Fitting a Minibinder to a Carrier Domain

The surface this binder covers is a helix displaying methionine, leucine and isoleucine side chains, together with a neighbouring loop and a border of acidic residues. It belongs to a carrier domain-containing protein from the Bacteroidota/Chlorobiota group.

The target sequence, which may be one domain of that protein: MVEIDSVKSKVEEHILSSSFNEKSKIEEDTMIFKEGILDSMGLMTLITFLEEEFGIATQDTDLVEENFETINAITNFVSQKLS

The starting minibinder, 65 residues long: NRRRRRRHRLLYRMARAAFEVGEETDNREIKELVRQIRRLLREGDEPSDQRILELAKRIVRVLRQ

The predicted pose of the binder on its target:
């Protein structure tokens, strides 16, 4: 059983390590792409990370902004895939 | 349908990132993957979209080598 707090912590760690702005305060509702924390290559890398770390499969129909725009959104998306 | 438009936007963003990688790299495998993405975008049907996603993931894996 994967706990949602564990998913969130791993997503946060990945985004912080991938951020173009190391000084940024990144909160769970920070708009990751709108605020320039990740770019389109960051999106590609994020999706690959999520699949490898959590064992989930991403389909093209999952590629909606609501699933990836914040750490909260990403965490919920992963949790739904795991449930 | 707004959800379909948003879905295409992220896929397009990934394809653009792939094109930028393909122009900056000398890696022939990545260039070939990018050519396949470009062809599939021209086709534009739903099976092509899933394949584009898989090719983009392959590019990331090759870059990590």
């Amino acid at each position: 059983m994967v706990e949602i707090d564990s998913v969130k912590s791993k997503v946060e760690e990945h985004i912080l390590s991938s951020s173009f702005n190391e000084k940024s305060k990144i909160e769970e509702d920070t708009m990751i792409f709108k605020e320039g924390i990740l770019d389109s290559m960051g999106l590609m890398t994020l999706i690959t990370f999520l699949e490898e770390e959590f064992g989930i499969a991403t389909q093209d129909t999952d590629l909606v902004e609501e699933n990836f725009e914040t750490i909260n959104a990403i965490t919920n998306f992963v949790s739904q895939k795991l449930s | 349908n707004r959800r379909r438009r948003r879905r295409h936007r992220l896929l397009y963003r990934m394809a653009r990132a792939a094109f930028e990688v393909g122009e900056e790299t000398d890696n022939r495998e990545i260039k070939e993957l990018v050519r396949q993405i470009r062809r599939l975008l021209r086709e534009g049907d739903e099976p092509s979209d899933q394949r584009i996603l898989e090719l983009a993931k392959r590019i990331v894996r090759v870059l990590r080598q």

All structures and effects described here come from computation, and none has been measured in an experiment.

Two binder helices form most of the starting interface. Helix 2 lays Leu10, Leu11 and Met14 over a patch that includes target Leu43, Met44, Ile47 and Leu63. Helix 4 runs from the target loop around Asp60 to target Thr48, Glu51 and Glu52. Each candidate makes replacements in the parent, meaning the best binder design so far.

What happens when two basic residues turn aromatic in R7F/K57Y? The pair is predicted to be severely damaging. Binder Arg7 only grazes the target, but Lys57 forms a salt bridge with target Glu51 and a hydrogen bond to the backbone of target Thr58. Tyrosine lacks the charge for that bridge, though the candidate cannot be placed reliably on the target and neither replacement can be singled out.

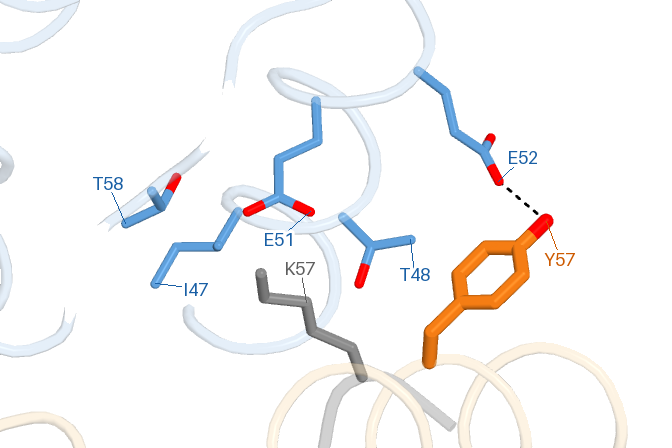
K57Y near target Glu51 and Thr58, with the old side chain in gray, the new one in orange and target residues in blue. These views use one predicted model apiece and draw its polar contacts as dashes; the description keeps to bonds found in a majority of the models.

How does the binder respond to M14A? The change is predicted to be neutral. Binder Met14 reaches target Leu43, Met44, Ile47 and Leu63, of which alanine keeps only Met44. Binder Leu53 and Ala56 now also settle against that methionine, which may offset the loss. The parent stays.

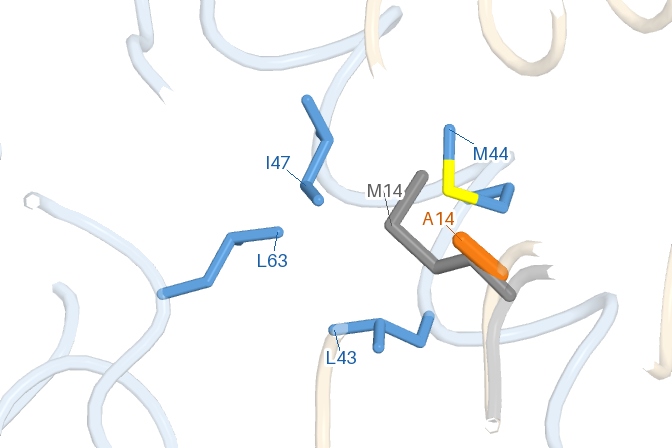
M14A among target Leu43, Met44, Ile47 and Leu63.

What about R7S, which trades a long, charged side chain for a small polar one? It is predicted to be tolerated, without gain. Arginine and serine both merely brush the target loop near Asp60 and Leu63, so there seems little to lose.

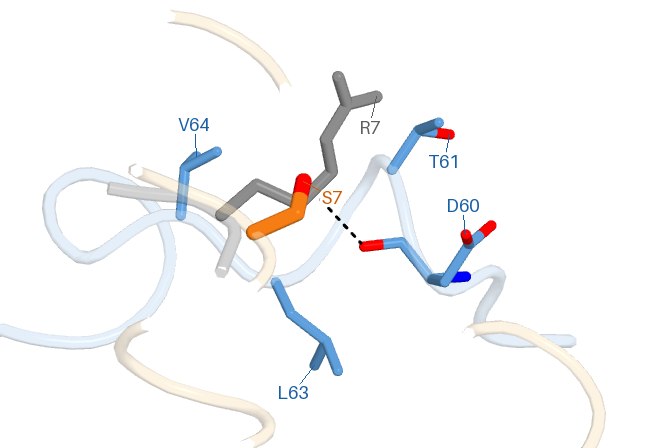
R7S beside target Asp60, Thr61, Leu63 and Val64.

What does extra bulk do in A56L? This candidate outperforms the parent in silico. Binder Ala56 hardly reaches target Met44, whereas leucine rests against it, while binder Ile59 gives up its own contact there. The larger nonpolar side chain probably buries the methionine more fully. A56L is carried forward as the new parent.

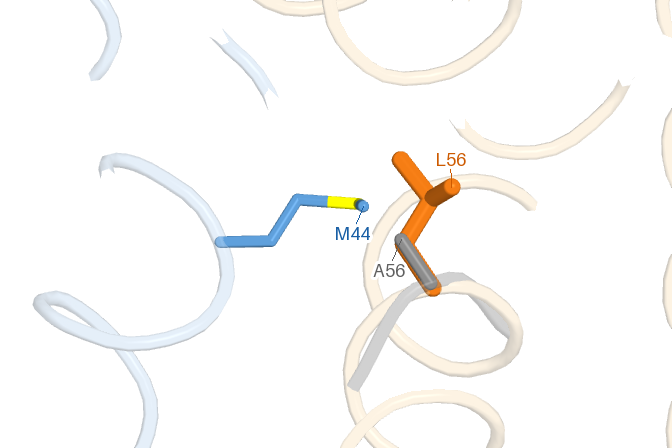
A56L next to target Met44.

Where does L53V/L56P lead? It underperforms in silico by a wide margin. Binder Val53 lacks the contacts leucine makes with target Gln59 and Leu63, and the hydrogen bonds from binder Gln50 and Lys57 to the target backbone at Asp60 and Thr58 disappear. Proline still touches target Met44 but may distort helix 4, so either replacement could contribute.

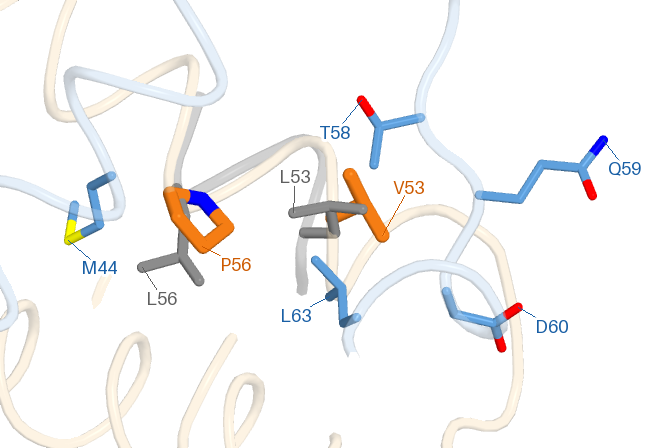
L53V/L56P with target Met44, Thr58, Gln59, Asp60 and Leu63.

Does M14A/L63Q shift the balance? The predicted effect is neutral. Binder Ala14 again keeps only target Met44, while binder Ala17 moves from target Ser40 to Met41. The binder's position 63 scarcely meets target Met41 as either leucine or glutamine, which may be why it accepts a polar group.

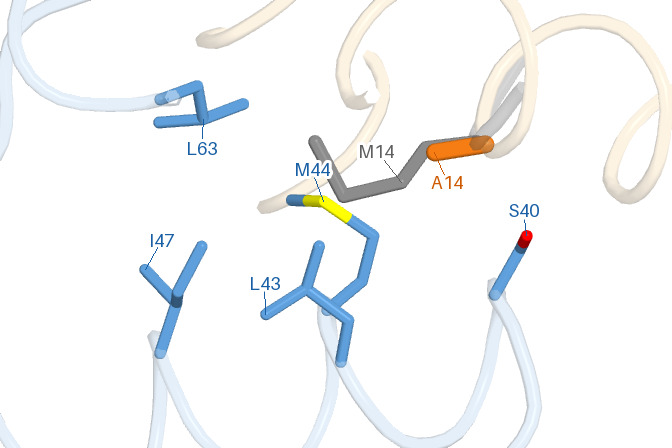
M14A with target Ser40, Leu43, Met44, Ile47 and Leu63.

How do two side chains that branch close to the backbone fare in A17V/L53I? Together they are predicted to be strongly deleterious. Valine adds target Met41 and Met44 to the existing Ser40 contact. Isoleucine, however, loses target Thr58 and Gln59, and binder Lys57 loses its hydrogen bond to the loop. Crowding at 17 and a poorer shape at 53 are both plausible causes.

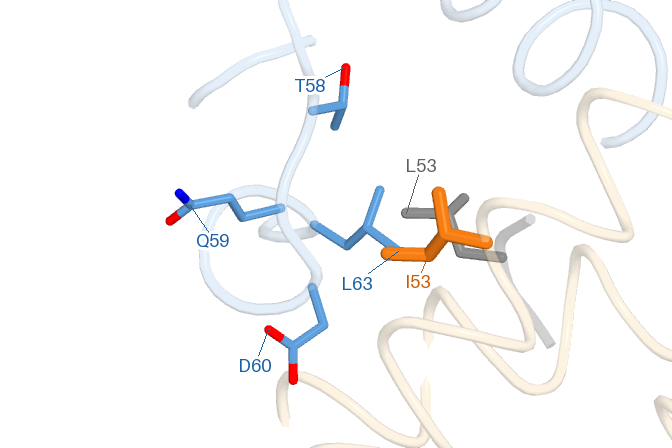
L53I against target Thr58, Gln59, Asp60 and Leu63.

What follows from an added ring and a reversed charge in L10F/K57E? The candidate greatly underperforms the parent in silico. Phenylalanine keeps leucine's partners, target Leu43, Leu63, Val64 and Glu65. Glutamate gives up lysine's salt bridge and hydrogen bond and brings a negative charge close to target Glu51. Repulsion is a reasonable suspect, although the two replacements are not separated here.

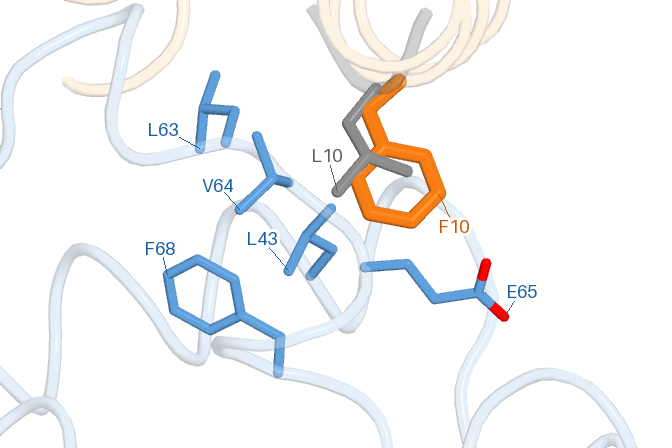
L10F amid target Leu43, Leu63, Val64, Glu65 and Phe68.

And L53P on its own? It is predicted to be highly damaging. Binder Leu53 lies along target Thr58, Gln59, Asp60 and Leu63, and proline retains only Asp60. Binder Gln50 and Lys57 also lose their hydrogen bonds to the loop. Proline cannot donate a helical hydrogen bond, so it probably disturbs its neighbours as well as removing packing.

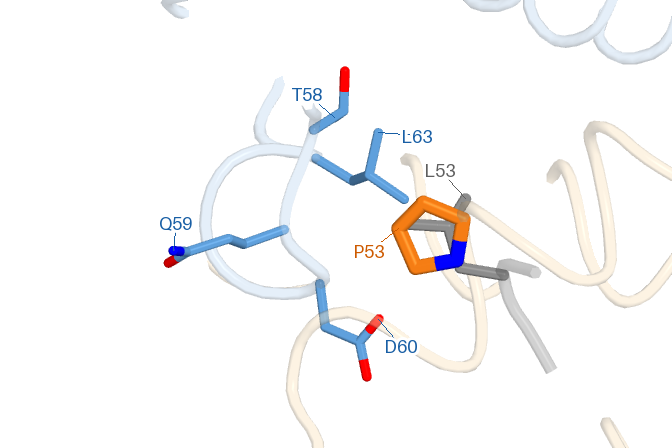
L53P facing target Thr58, Gln59, Asp60 and Leu63.

What does M14A alone do now that the parent carries Leu56? The two designs perform about equally in silico. Alanine lets go of target Leu43, Ile47 and Leu63, while binder Leu53 gains target Met44 and binder Ala17 exchanges target Ser40 for Met41. The packing appears to redistribute at little cost, and the parent is retained.

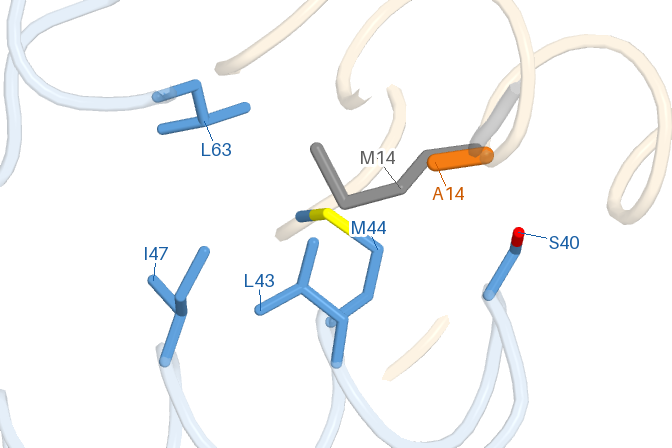
M14A near target Leu43, Met44, Ile47 and Leu63.

What should we expect of H8R/V60L? The prediction is a strongly deleterious effect. Binder His8 lightly touches target Asp60, and arginine finds no lasting partner. Leucine keeps valine's contacts with target Met44 and Thr48 and adds Thr45. These contacts do not explain the decline, a reminder that touching more residues need not mean fitting better.

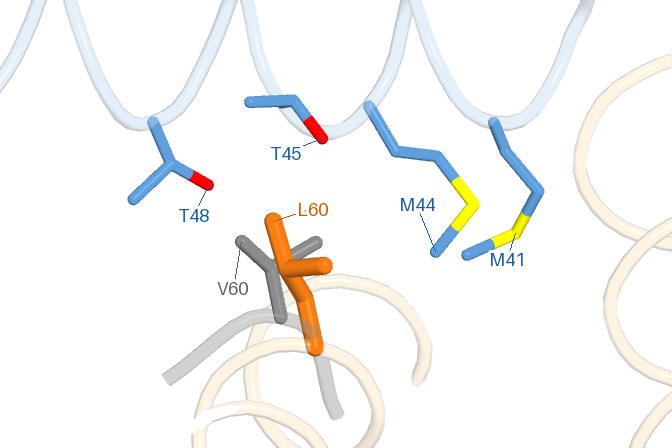
V60L beside target Met41, Met44, Thr45 and Thr48.

How does L53M/R61G compare with the parent? It underperforms heavily in silico. Methionine reaches target Ile47 but leaves target Gln59 and Asp60. Glycine removes the salt bridge from binder Arg61 to target Glu52, and it generally makes helices less stable. Any of these changes may matter.

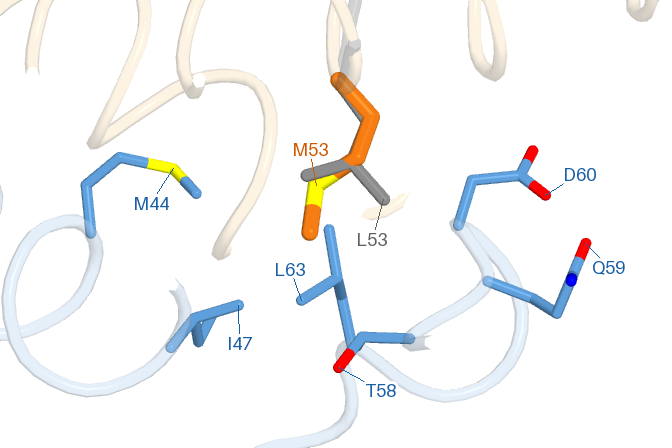
L53M with target Ile47, Thr58, Gln59, Asp60 and Leu63.

What comes of L10F/L53R? This pair is predicted to be very damaging. In the parent, both leucines lean on target Leu63, but the candidate has no dependable modelled arrangement to compare. A charge may be hard to bury at 53, though the phenylalanine cannot be cleared of blame.

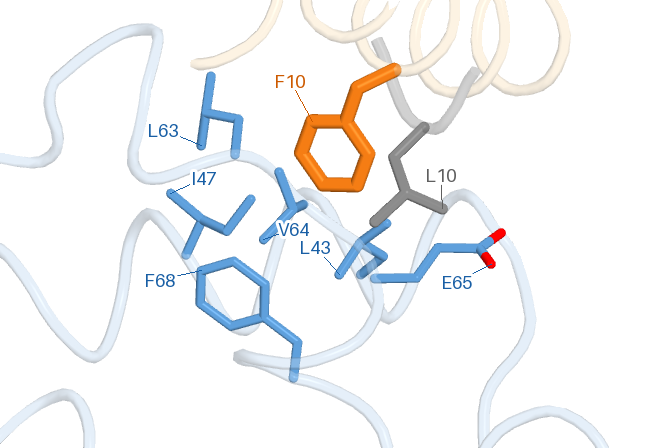
L10F near target Leu43, Leu63, Val64 and Glu65.

What happens at the edge of the interface with V21W? The candidate underperforms in silico. Tryptophan lies against target Met41, which valine hardly reaches, and binder Lys57 gains target Thr48, but binder Ala17 parts from target Ser40. Making room for the large ring may nudge helix 2 into a less favorable position.

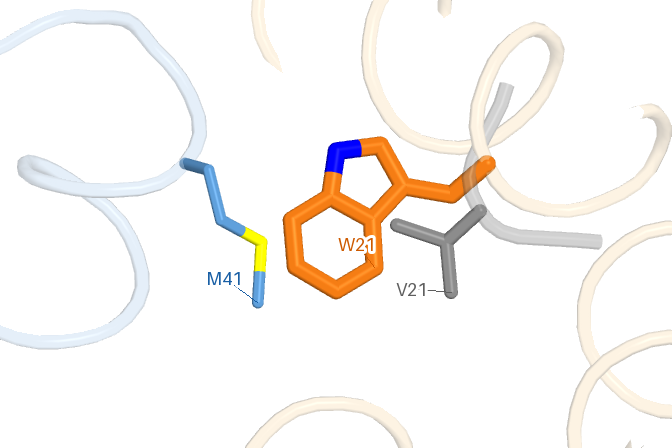
V21W next to target Met41.

Does H8Q, in a binder loop, make a difference? It is predicted to be neutral. Histidine's faint contact with target Asp60 disappears, while binder Gln50 packs against that aspartate. Position 8 seems to contribute little directly.

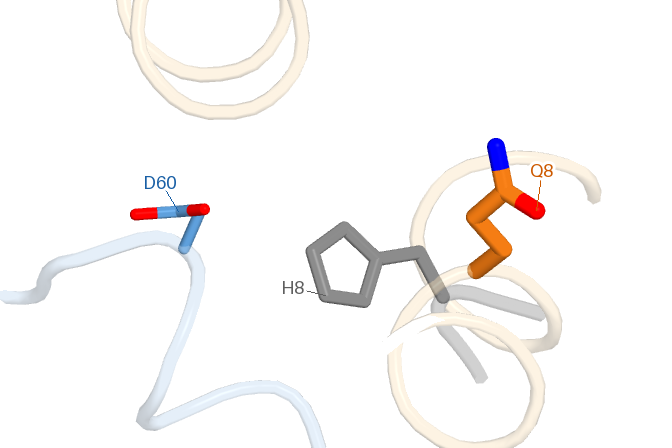
H8Q near target Asp60.

How is a longer side chain received in A17M? It is predicted to be deleterious. Methionine keeps alanine's contact with target Ser40 and adds Met41, so the contacts alone give no clear reason. Space may be tight here, which would also fit the earlier candidate carrying Val17.

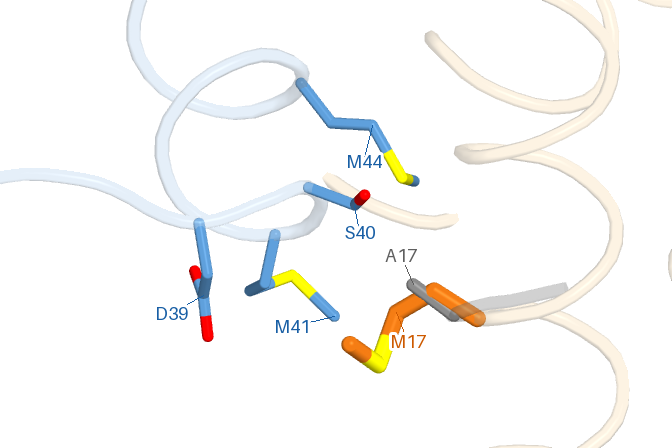
A17M beside target Asp39, Ser40, Met41 and Met44.

What of two alanines at once, M14A/R39A? They are predicted to be tolerated, with no advantage. Binder position 39, on helix 3, has no stable contact with the target before or after. The familiar repacking around target Met41 and Met44 returns, and a salt bridge from binder Arg13 to target Glu65 is lost without evident net cost.

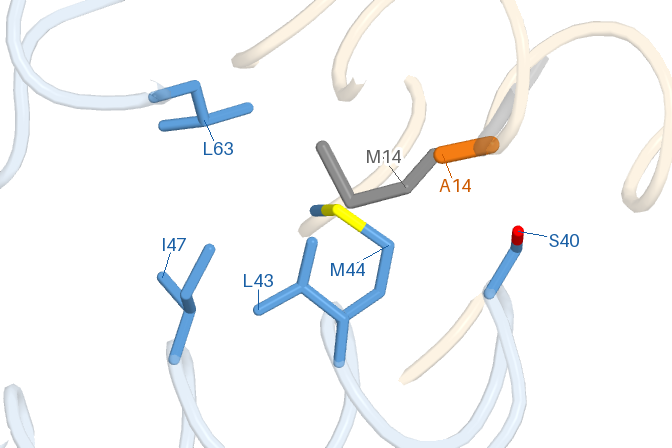
M14A alongside target Ser40, Leu43, Met44, Ile47 and Leu63.

What if one positive residue takes the place of another, as in K57R? Arginine underperforms lysine in silico. It preserves both the salt bridge to target Glu51 and the hydrogen bond to target Thr58, so the contacts leave the result unexplained. Its broader charged group may suit the space less well.

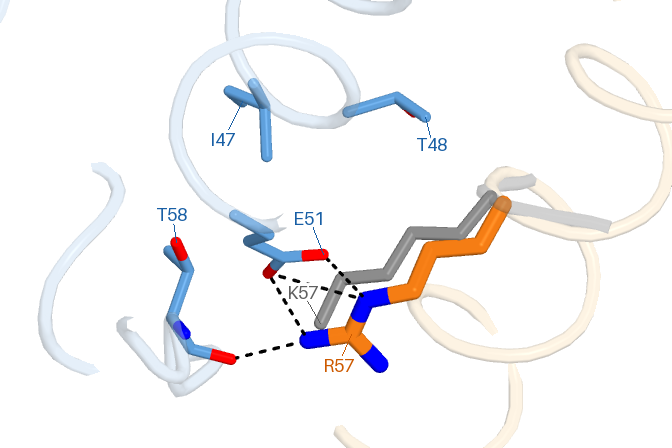
K57R with target Ile47, Thr48, Glu51 and Thr58.

How does M14A/D49L turn out? The combination is predicted to be beneficial, and both replacements are kept. Binder Asp49 holds a negative charge close to target Asp60, whereas leucine maintains the contact without that charge. Binder Ala14 comes with much the same repacking as before. Because M14A alone is neutral on this parent, the gain points to D49L, probably through relief of repulsion.

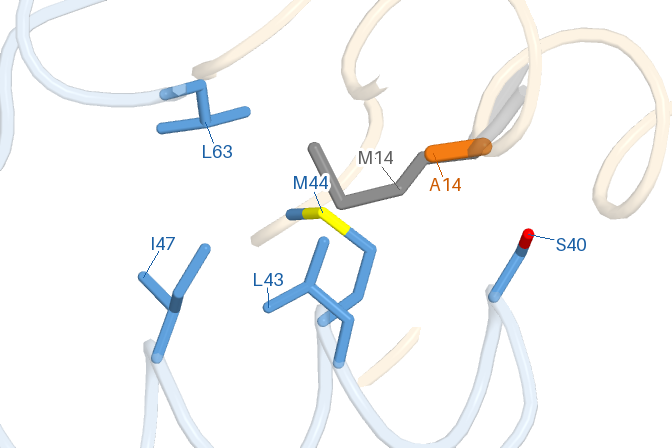
M14A shown with target Ser40, Leu43, Met44, Ile47 and Leu63.

The best design overall is therefore M14A/D49L/A56L. It far outperforms the starting binder in silico, and its interface is predicted with confidence.

Its sequence: NRRRRRRHRLLYRAARAAFEVGEETDNREIKELVRQIRRLLREGDEPSLQRILELLKRIVRVLRQ

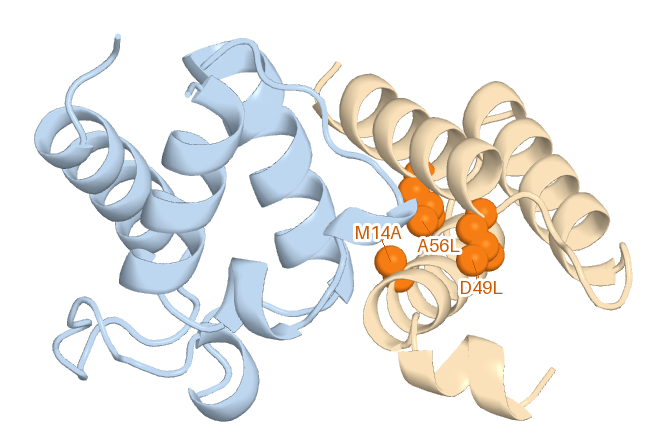
The final complex, with the target in pale blue, the binder in pale orange and the M14A/D49L/A56L side chains as orange spheres.

What, then, does this target want from a binder? The predictions favor a nonpolar cover over target Met44, supplied by binder Leu53, Leu56, Val60 and either alanine or methionine at 14. Binder Leu10 and Leu11 extend that cover to target Leu63. Leucine is the best-supported choice at 53, where it also lines the target loop. Every candidate that changes it fares much worse, although only proline is tested alone.

Around this centre, the predictions favor side chains that suit the acidic border. Binder Lys57 pairs with target Glu51 and is preferred even to arginine, while binder Arg13 and Arg64 meet target Glu65 and Glu52. Binder Gln50 and Lys57 hold the backbone of the target loop, and an uncharged leucine is favored over aspartate at 49.

The predictions discourage acidic side chains facing target Asp60 or Glu51, proline in helix 4, and added bulk at binder positions 17 and 21. Enlarging binder Leu10 or Val60 also calls for caution, though that evidence comes only from paired replacements.